# Design review: a minibinder for a fungal stress-response A/B barrel protein

The target was a stress-response A/B barrel domain-containing protein from Agaricomycetes, and the sequence used may represent a single domain of it.

Target sequence: MSAPIVHIVSFKYKDPAVAPEAARKFAALKDECKLDNGKGAPYIASFAGGSNISPEGMTKGLHQTFVMTFPDIPTRDYYLDHDPAHQAFKDYIFPLVEDAFVFDFKDGSYALAS

The site combined a loop region spanning L35 to I44, the strand residue A45, and a stretch running from P71 and D72 into the helical residues I73, P74, T75, D77, Y78 and H82. It mixed nonpolar side chains with several aspartates.

Starting binder, 75 residues: MEINADGLSPEEVIELLEKGILAVVGTYTLVLYEPYVIIFKFTVDKNGKKIYTNPYQVDDDFDKVIEEIKKLRSQ

Structure prediction before any mutation:
Amino acid sequence: MSAPIVHIVSFKYKDPAVAPEAARKFAALKDECKLDNGKGAPYIASFAGGSNISPEGMTKGLHQTFVMTFPDIPTRDYYLDHDPAHQAFKDYIFPLVEDAFVFDFKDGSYALAS
Amino acid sequence: MEINADGLSPEEVIELLEKGILAVVGTYTLVLYEPYVIIFKFTVDKNGKKIYTNPYQVDDDFDKVIEEIKKLRSQ
């Protein structure tokens, strides 16, 4: 499969002051999420993130967005469900977030599933 | 795309991977992510969904991938 899986996460923080540290921790997952129970290679193909700079007023109140890619669905599923670095990040981030948006898609797939 | 590759030679499995196709070999799913082939062991839950655990990699070198496929099939 040559088309990557795109995983988009946006957060609204209860206290915006945490945002720089939260972003730093999220970005670190690119290096910390590894195959072979942490002993192997990193598997997140790309990571981008940032605070909103859109002037259009359509952010739904979300503060920061992060976009990451995985090479395939099994890798994305492992990240979501089992990766210990990701689990530690979830434990850290969940109490700090007032609202979140999560959206996953396979690049180039536009048909809607029912 | 995912294909059951149990009846395919190791060379045929590699051809699938090079086309970006996920290859299912027994209870493992293989995917090419250069410079590696990533290998997931899976189980199937009560709803038929594959649950992928313990992923590891082998170098995507032709001979190493062939040897790993043979090893997976001998288990």
């Amino acid at each position: 499969m040559s088309a990557p899986i795109v995983h988009i996460v946006s957060f609204k923080y209860k206290d915006p002051a945490v945002a720089p540290e939260a972003a730093r921790k999220f970005a670190a997952l690119k290096d910390e999420c590894k195959l072979d129970n942490g002993k192997g290679a990193p598997y997140i193909a790309s990571f981008a993130g940032g605070s909103n700079i859109s002037p259009e007023g359509m952010t739904k109140g979300l503060h920061q967005t992060f976009v990451m890619t995985f090479p395939d669905i099994p890798t994305r599923d492992y990240y979501l469900d089992h990766d210990p670095a990701h689990q530690a990040f979830k434990d850290y981030i969940f109490p700090l977030v007032e609202d979140a948006f999560v959206f996953d898609f396979k690049d180039g797939s536009y048909a809607l599933a029912s | 795309m995912e294909i059951n590759a149990d009846g395919l030679s190791p060379e045929e499995v590699i051809e699938l991977l090079e086309k970006g196709i996920l290859a299912v070999v027994g209870t493992y799913t293989l995917v090419l992510y250069e410079p590696y082939v990533i290998i997931f062991k899976f189980t199937v839950d009560k709803n038929g969904k594959k649950i992928y655990t313990n992923p590891y990699q082998v170098d995507d070198d032709f001979d190493k991938v062939i040897e790993e496929i043979k090893k997976l099939r001998s288990q």

The binder met this surface mainly with its strands. Its L22, F40 and Y52 lay against target P74, with V31 at target D72 and Y33 at target Y43, A45 and P71. Binder Y36, I38, P55, Y56 and Q57 faced the target's loop region, and binder T53 reached target H82.

All structures and binding effects described here were computed, and none was measured. Each variant was compared with the parent sequence, meaning the best design up to that point.

## 1. I38F

The swap I38F left predicted affinity about the same. On the binder's fourth strand, isoleucine had rested against target L35, and the larger phenylalanine kept that contact while reaching target Y43. Binder Q57 gained a hydrogen bond to the backbone of target A41 but lost touch with L35, and binder Y56 lost target D36. These gains and losses may have cancelled, and the parent sequence was kept.

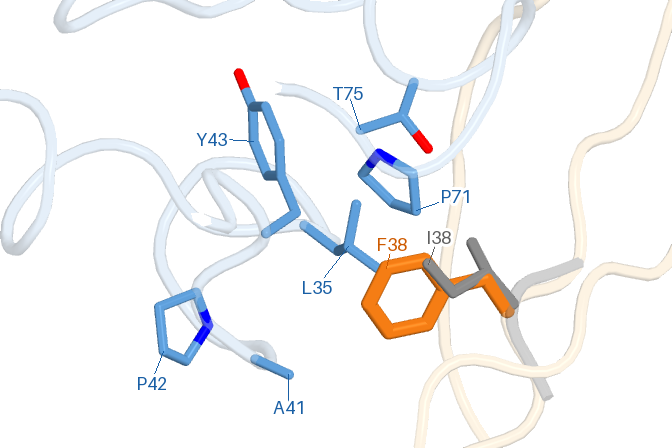
I38F near target L35 and Y43, with the old side chain in gray, the new one in orange and target residues in blue. Dashes in these pictures mark polar contacts in a single prediction; the discussion ignores those that don't recur across predictions.

## 2. F62K

With F62K, predicted affinity was essentially unchanged. This position lay in the binder's second helix, where neither phenylalanine nor lysine made lasting contact with the target. Its distance from the interface probably explained why so different a side chain was tolerated. The swap was not adopted.

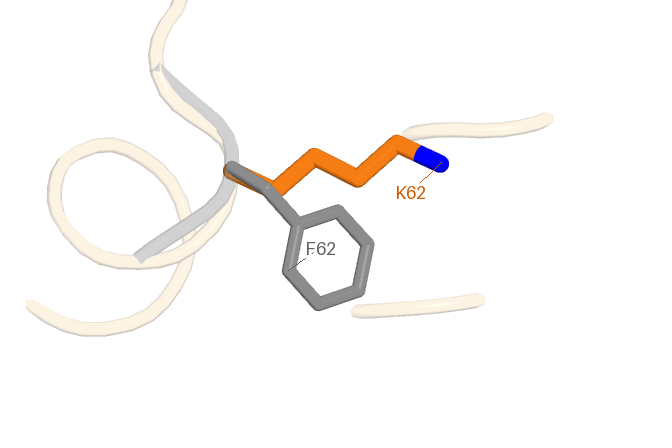
F62K, with no target residue close enough to be drawn.

## 3. V31F

V31F produced a large increase in predicted affinity. Valine, on the binder's third strand, had touched only target D72, whereas phenylalanine spanned P71, D72 and P74. Binder L22 also gained contact with target D72, and binder F40 with target Y78. Proline rings offer good nonpolar surfaces for an aromatic side chain, so the phenylalanine probably filled space that valine was too short to reach. This variant became the parent sequence.

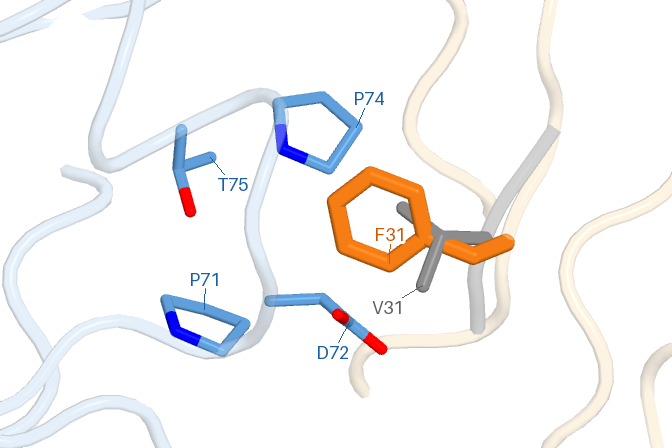
V31F beside target P71, D72, P74 and T75.

## 4. L17I

After L17I, predicted affinity decreased sharply. Leucine 17, in the binder's first helix, had no persistent target contact, and the variant could not be placed reliably on the target, so contacts did not explain the result. Isoleucine branches closer to the backbone and may have disturbed the helix or its packing within the binder. Leucine was retained.

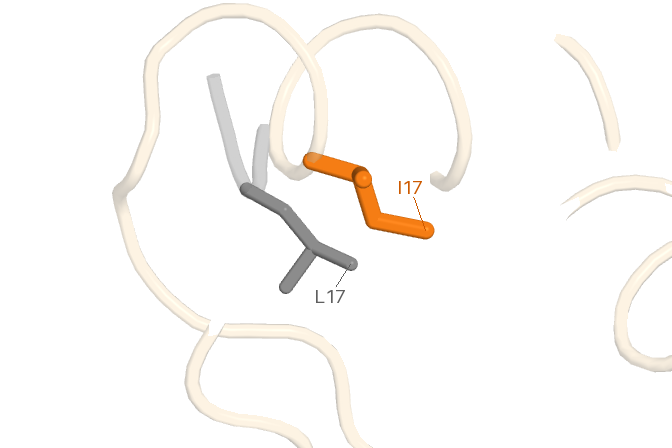
L17I, with the variant laid onto the parent's pose and no target residue near enough to be drawn.

## 5. Y33D and P55A

Together, Y33D and P55A caused a large decrease in predicted affinity, leaving no dependable model of the complex. Binder Y33, on the third strand, had covered target A45 and P71. Binder P55, in a loop, had sat against target L35 and Y78 and shared a backbone-to-backbone hydrogen bond with D36. Aspartate put a charge where a ring had met nonpolar residues, while alanine removed proline's bulk and rigidity. Either could have been costly, and both were discarded.

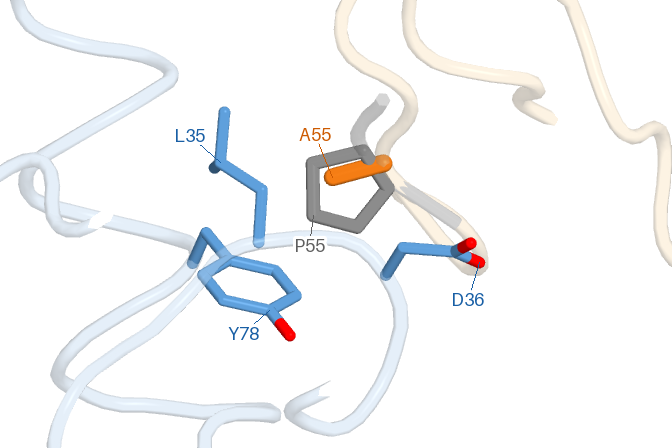
The P55A swap near target L35, D36 and Y78.

## 6. Y52R and Q57T

Predicted affinity decreased steeply when Y52R was combined with Q57T, and the binding position became uncertain. Binder Y52, on the fifth strand, had leaned on target P74, and binder Q57, on the sixth, on target L35. Arginine may have covered the proline less well than a ring, and threonine may have been too short to reach the leucine. Their effects could not be separated, and the parent sequence stood.

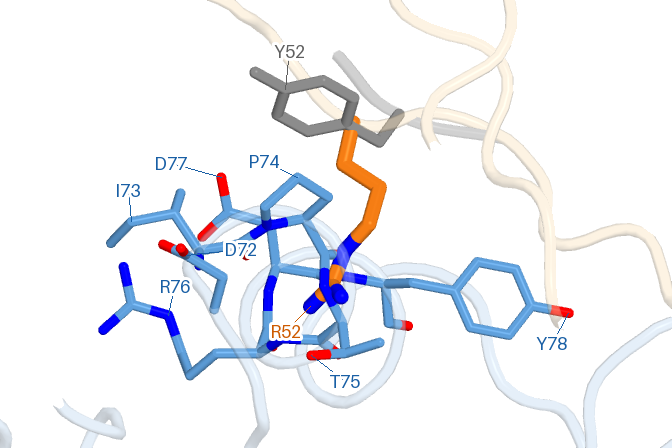
Y52R near target P74, D77 and Y78, with the variant laid onto the parent's pose.

## 7. L22N

L22N made little difference to predicted affinity. Leucine, on the binder's second strand, had lain across target D72 and P74, while asparagine instead formed a hydrogen bond with D72. The polar interaction appeared to compensate for the lost packing without improving on it, so leucine stayed.

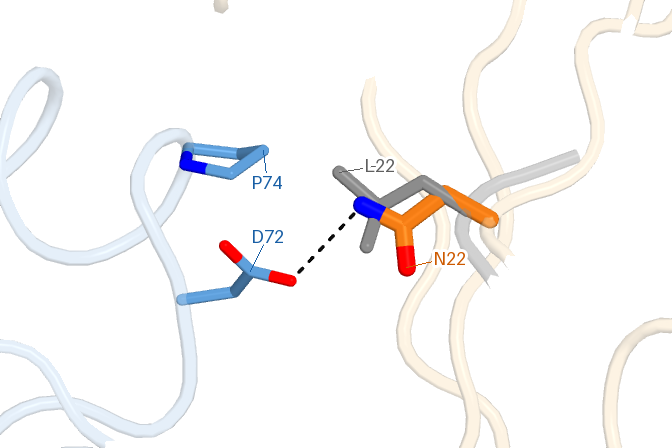
L22N next to target D72 and P74.

## 8. Y52T and P55K

The pair Y52T and P55K brought a large decrease in predicted affinity, and no convincing bound arrangement emerged. Threonine removed the binder ring that had met target P74. Lysine placed a flexible, charged side chain where binder P55 had fitted against target L35 and Y78. Both plausibly weakened nonpolar packing, although their shares were unknown. Neither was carried forward.

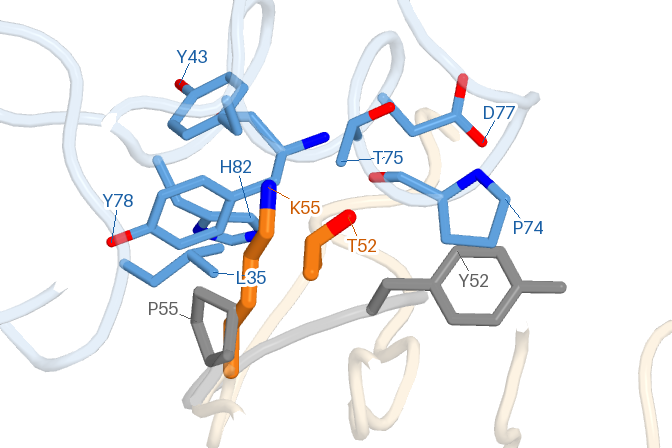
P55K and Y52T near target L35, P74 and Y78, with the variant laid onto the parent's pose.

## 9. Y52W and N54D

With Y52W and N54D, predicted affinity increased. Where binder Y52 had contacted only target P74, tryptophan extended across I73, P74 and D77. Binder position 54, in the adjoining loop, merely grazed target Y78 as either asparagine or aspartate. The broader ring's coverage of the target helix offered a plausible explanation, but neither swap was tested alone, so the gain belonged to the pair. Both entered the parent sequence.

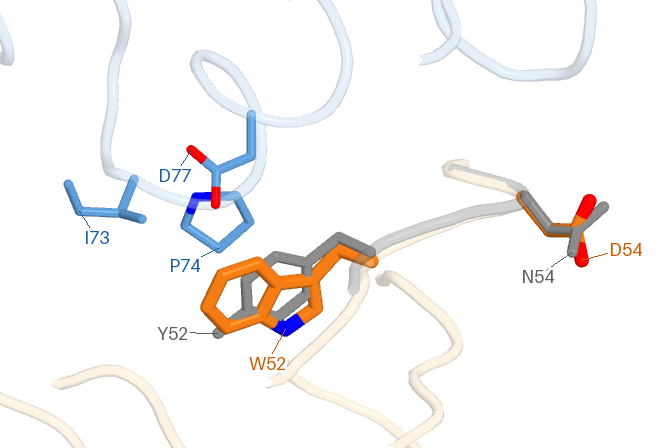
Y52W and N54D, shown with target I73, P74 and D77.

## 10. Y36W and Q57S

Combining Y36W with Q57S decreased predicted affinity greatly and left the complex poorly defined. Binder Y36, on the fourth strand, had rested on target A41, while binder Q57 in this parent reached target L35, G40 and A41. Both swaps therefore altered the grip on the same loop. Tryptophan may have been too bulky there, or serine too short. The parent sequence was kept.

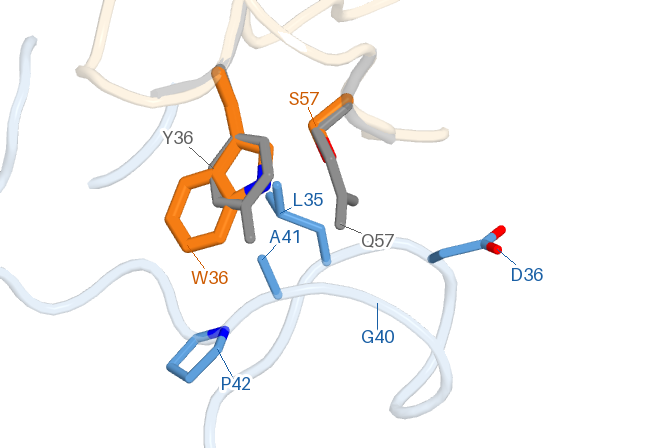
Q57S and Y36W beside target L35, G40 and A41.

## 11. L32V

Predicted affinity held roughly steady with L32V. Leucine, on the binder's third strand, had made no sustained target contact, and valine only brushed target M1. Neighboring binder Y33 picked up target Y43, with no evident benefit. Valine generally suits strands, which may explain the tolerance, but the swap was not taken forward.

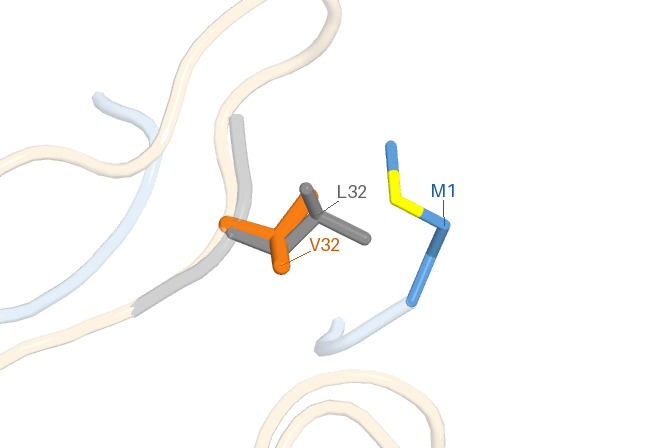
L32V near target M1.

## 12. L22D and Q57R

L22D with Q57R gave a large decrease in predicted affinity and no trustworthy placement of the binder. Binder L22 had contacted target D72 and P74, so aspartate risked charge repulsion with D72, unlike the neutral asparagine tolerated earlier. Arginine may also have fitted poorly where binder Q57 had met target L35, G40 and A41. Neither explanation was isolated, and both swaps were dropped.

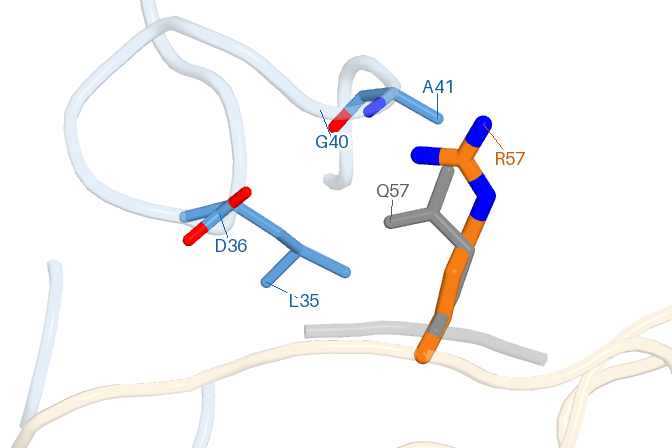
The Q57R swap near target L35, D36, G40 and A41.

## 13. P55A

On its own, P55A decreased predicted affinity by a large margin. Alanine preserved the backbone hydrogen bond with target D36 and the contact with Y78, but lost L35. Elsewhere, binder F31 lost target P74, binder Y33 lost target A45, and binder F40 lost target Y78. Binder D54 also came close to the like-charged target D36.

New hydrogen bonds from binder W52 to target D77 and H82, the latter involving backbone, did not make up the difference. Proline probably both covered L35 and held the loop in a shape that seated the rest of the binder. This swap might also have been enough to explain the fifth variant, leaving the effect of Y33D unresolved. Proline was retained.

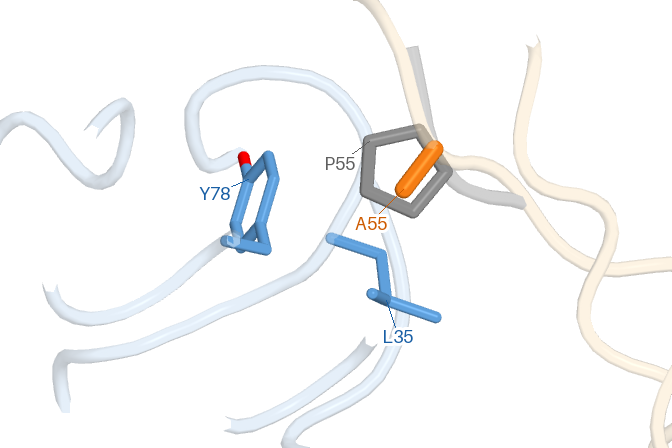
P55A beside target L35 and Y78.

## 14. G20N and F31A

A large decrease in predicted affinity followed G20N and F31A, with no reliable bound structure. Binder G20, in a loop, had only skimmed target M1 and S2, while binder F31 had covered target P71, D72 and P74. Alanine removed the ring whose introduction had helped earlier, but replacing glycine could also have strained the loop. The pair was set aside.

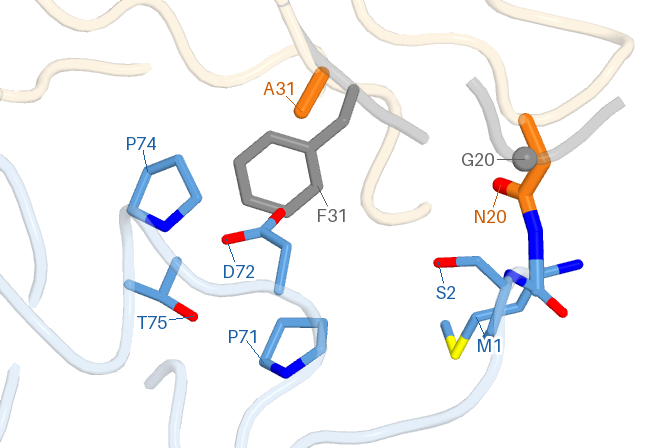
F31A and G20N, shown with target M1, S2, P71, D72 and P74.

## 15. G20S

G20S alone decreased predicted affinity severely, and the binder's position could no longer be established. Glycine's faint contacts with target M1 and S2 hardly accounted for this. The binder loop may have needed a backbone conformation that favors glycine, or lacked room for a side chain. Either would also fit the preceding variant, whose decrease could not be assigned to F31A alone. Glycine stayed.

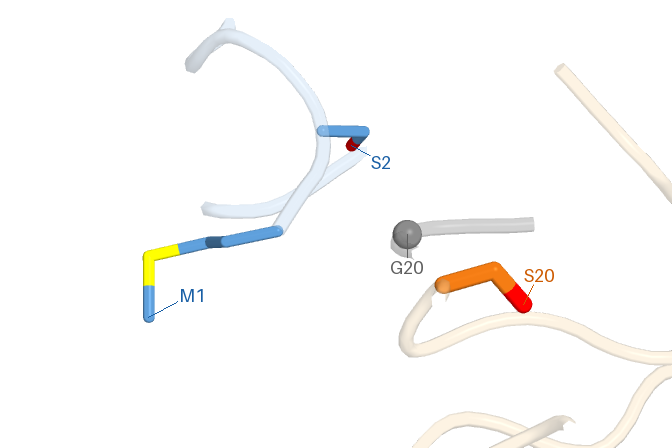
G20S near target M1 and S2.

## 16. Y36L

Under Y36L, predicted affinity showed a large decrease, and the modelled complex was unreliable. Binder Y36 had lain against target A41, and leucine kept a nonpolar character while giving up the flat ring and hydroxyl. Together with the earlier variant containing tryptophan, this suggested that tyrosine's particular shape or polarity mattered, although that variant had included a second swap. Tyrosine was kept.

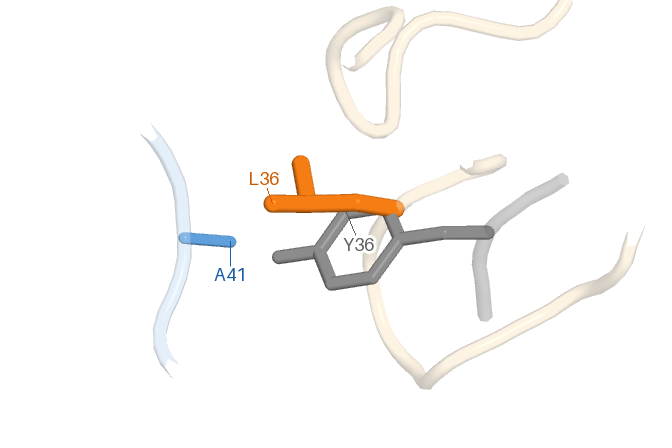
Y36L beside target A41.

## 17. F31M

F31M left predicted affinity about level. Methionine maintained phenylalanine's contacts with target P71, D72 and P74 and added T75. Binder Y33 gained target Y43, while binder F40 lost target Y78. Position 31 thus seemed to need a nonpolar side chain with enough reach, whether aromatic or not. The parent sequence remained unchanged.

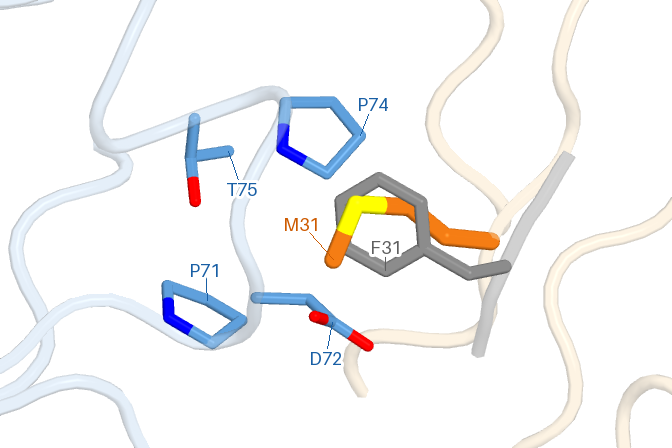
F31M beside target P71, D72, P74 and T75.

## The best design and what the target favored

The best design was the ninth variant, carrying V31F, Y52W and N54D. Its predicted affinity was far higher than that of the starting binder, and its interface was modelled with confidence.

Final sequence: MEINADGLSPEEVIELLEKGILAVVGTYTLFLYEPYVIIFKFTVDKNGKKIWTDPYQVDDDFDKVIEEIKKLRSQ

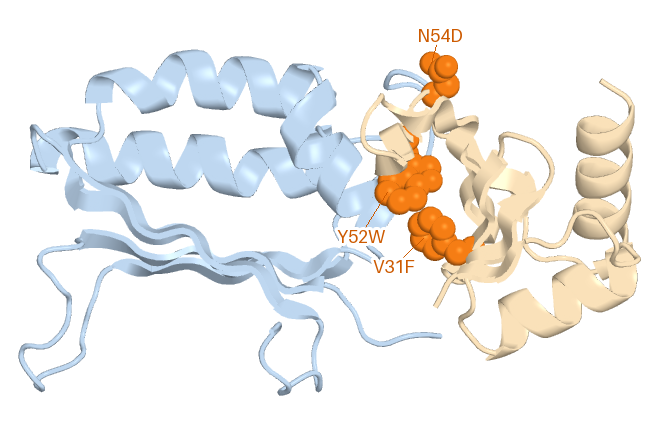
The final complex, with the target in pale blue, the binder in pale orange and side chains that differ from the start as orange spheres.

The predictions favored broad nonpolar coverage around target P71 and P74. Binder position 31 did best with phenylalanine or methionine, and tryptophan at 52, introduced with D54, extended coverage along the target helix. Binder Y33 and F40 flanked this patch, though neither was swapped alone. Binder position 22 accepted leucine or a neutral hydrogen-bonding partner for target D72.

At the target's loop region, the predictions favored binder P55 against target L35 and Y78, and binder Y36 against target A41, while position 38 accepted isoleucine or phenylalanine. Keeping binder Q57 appeared prudent, since every variant replacing it lost predicted affinity, albeit always alongside another swap.

The predictions argued against replacing binder G20 or L17, despite their minimal or absent target contact, and against losing the proline at 55 or the tyrosine at 36. More tentatively, they disfavored small side chains at binder positions 31 and 52 and a negative charge facing target D72.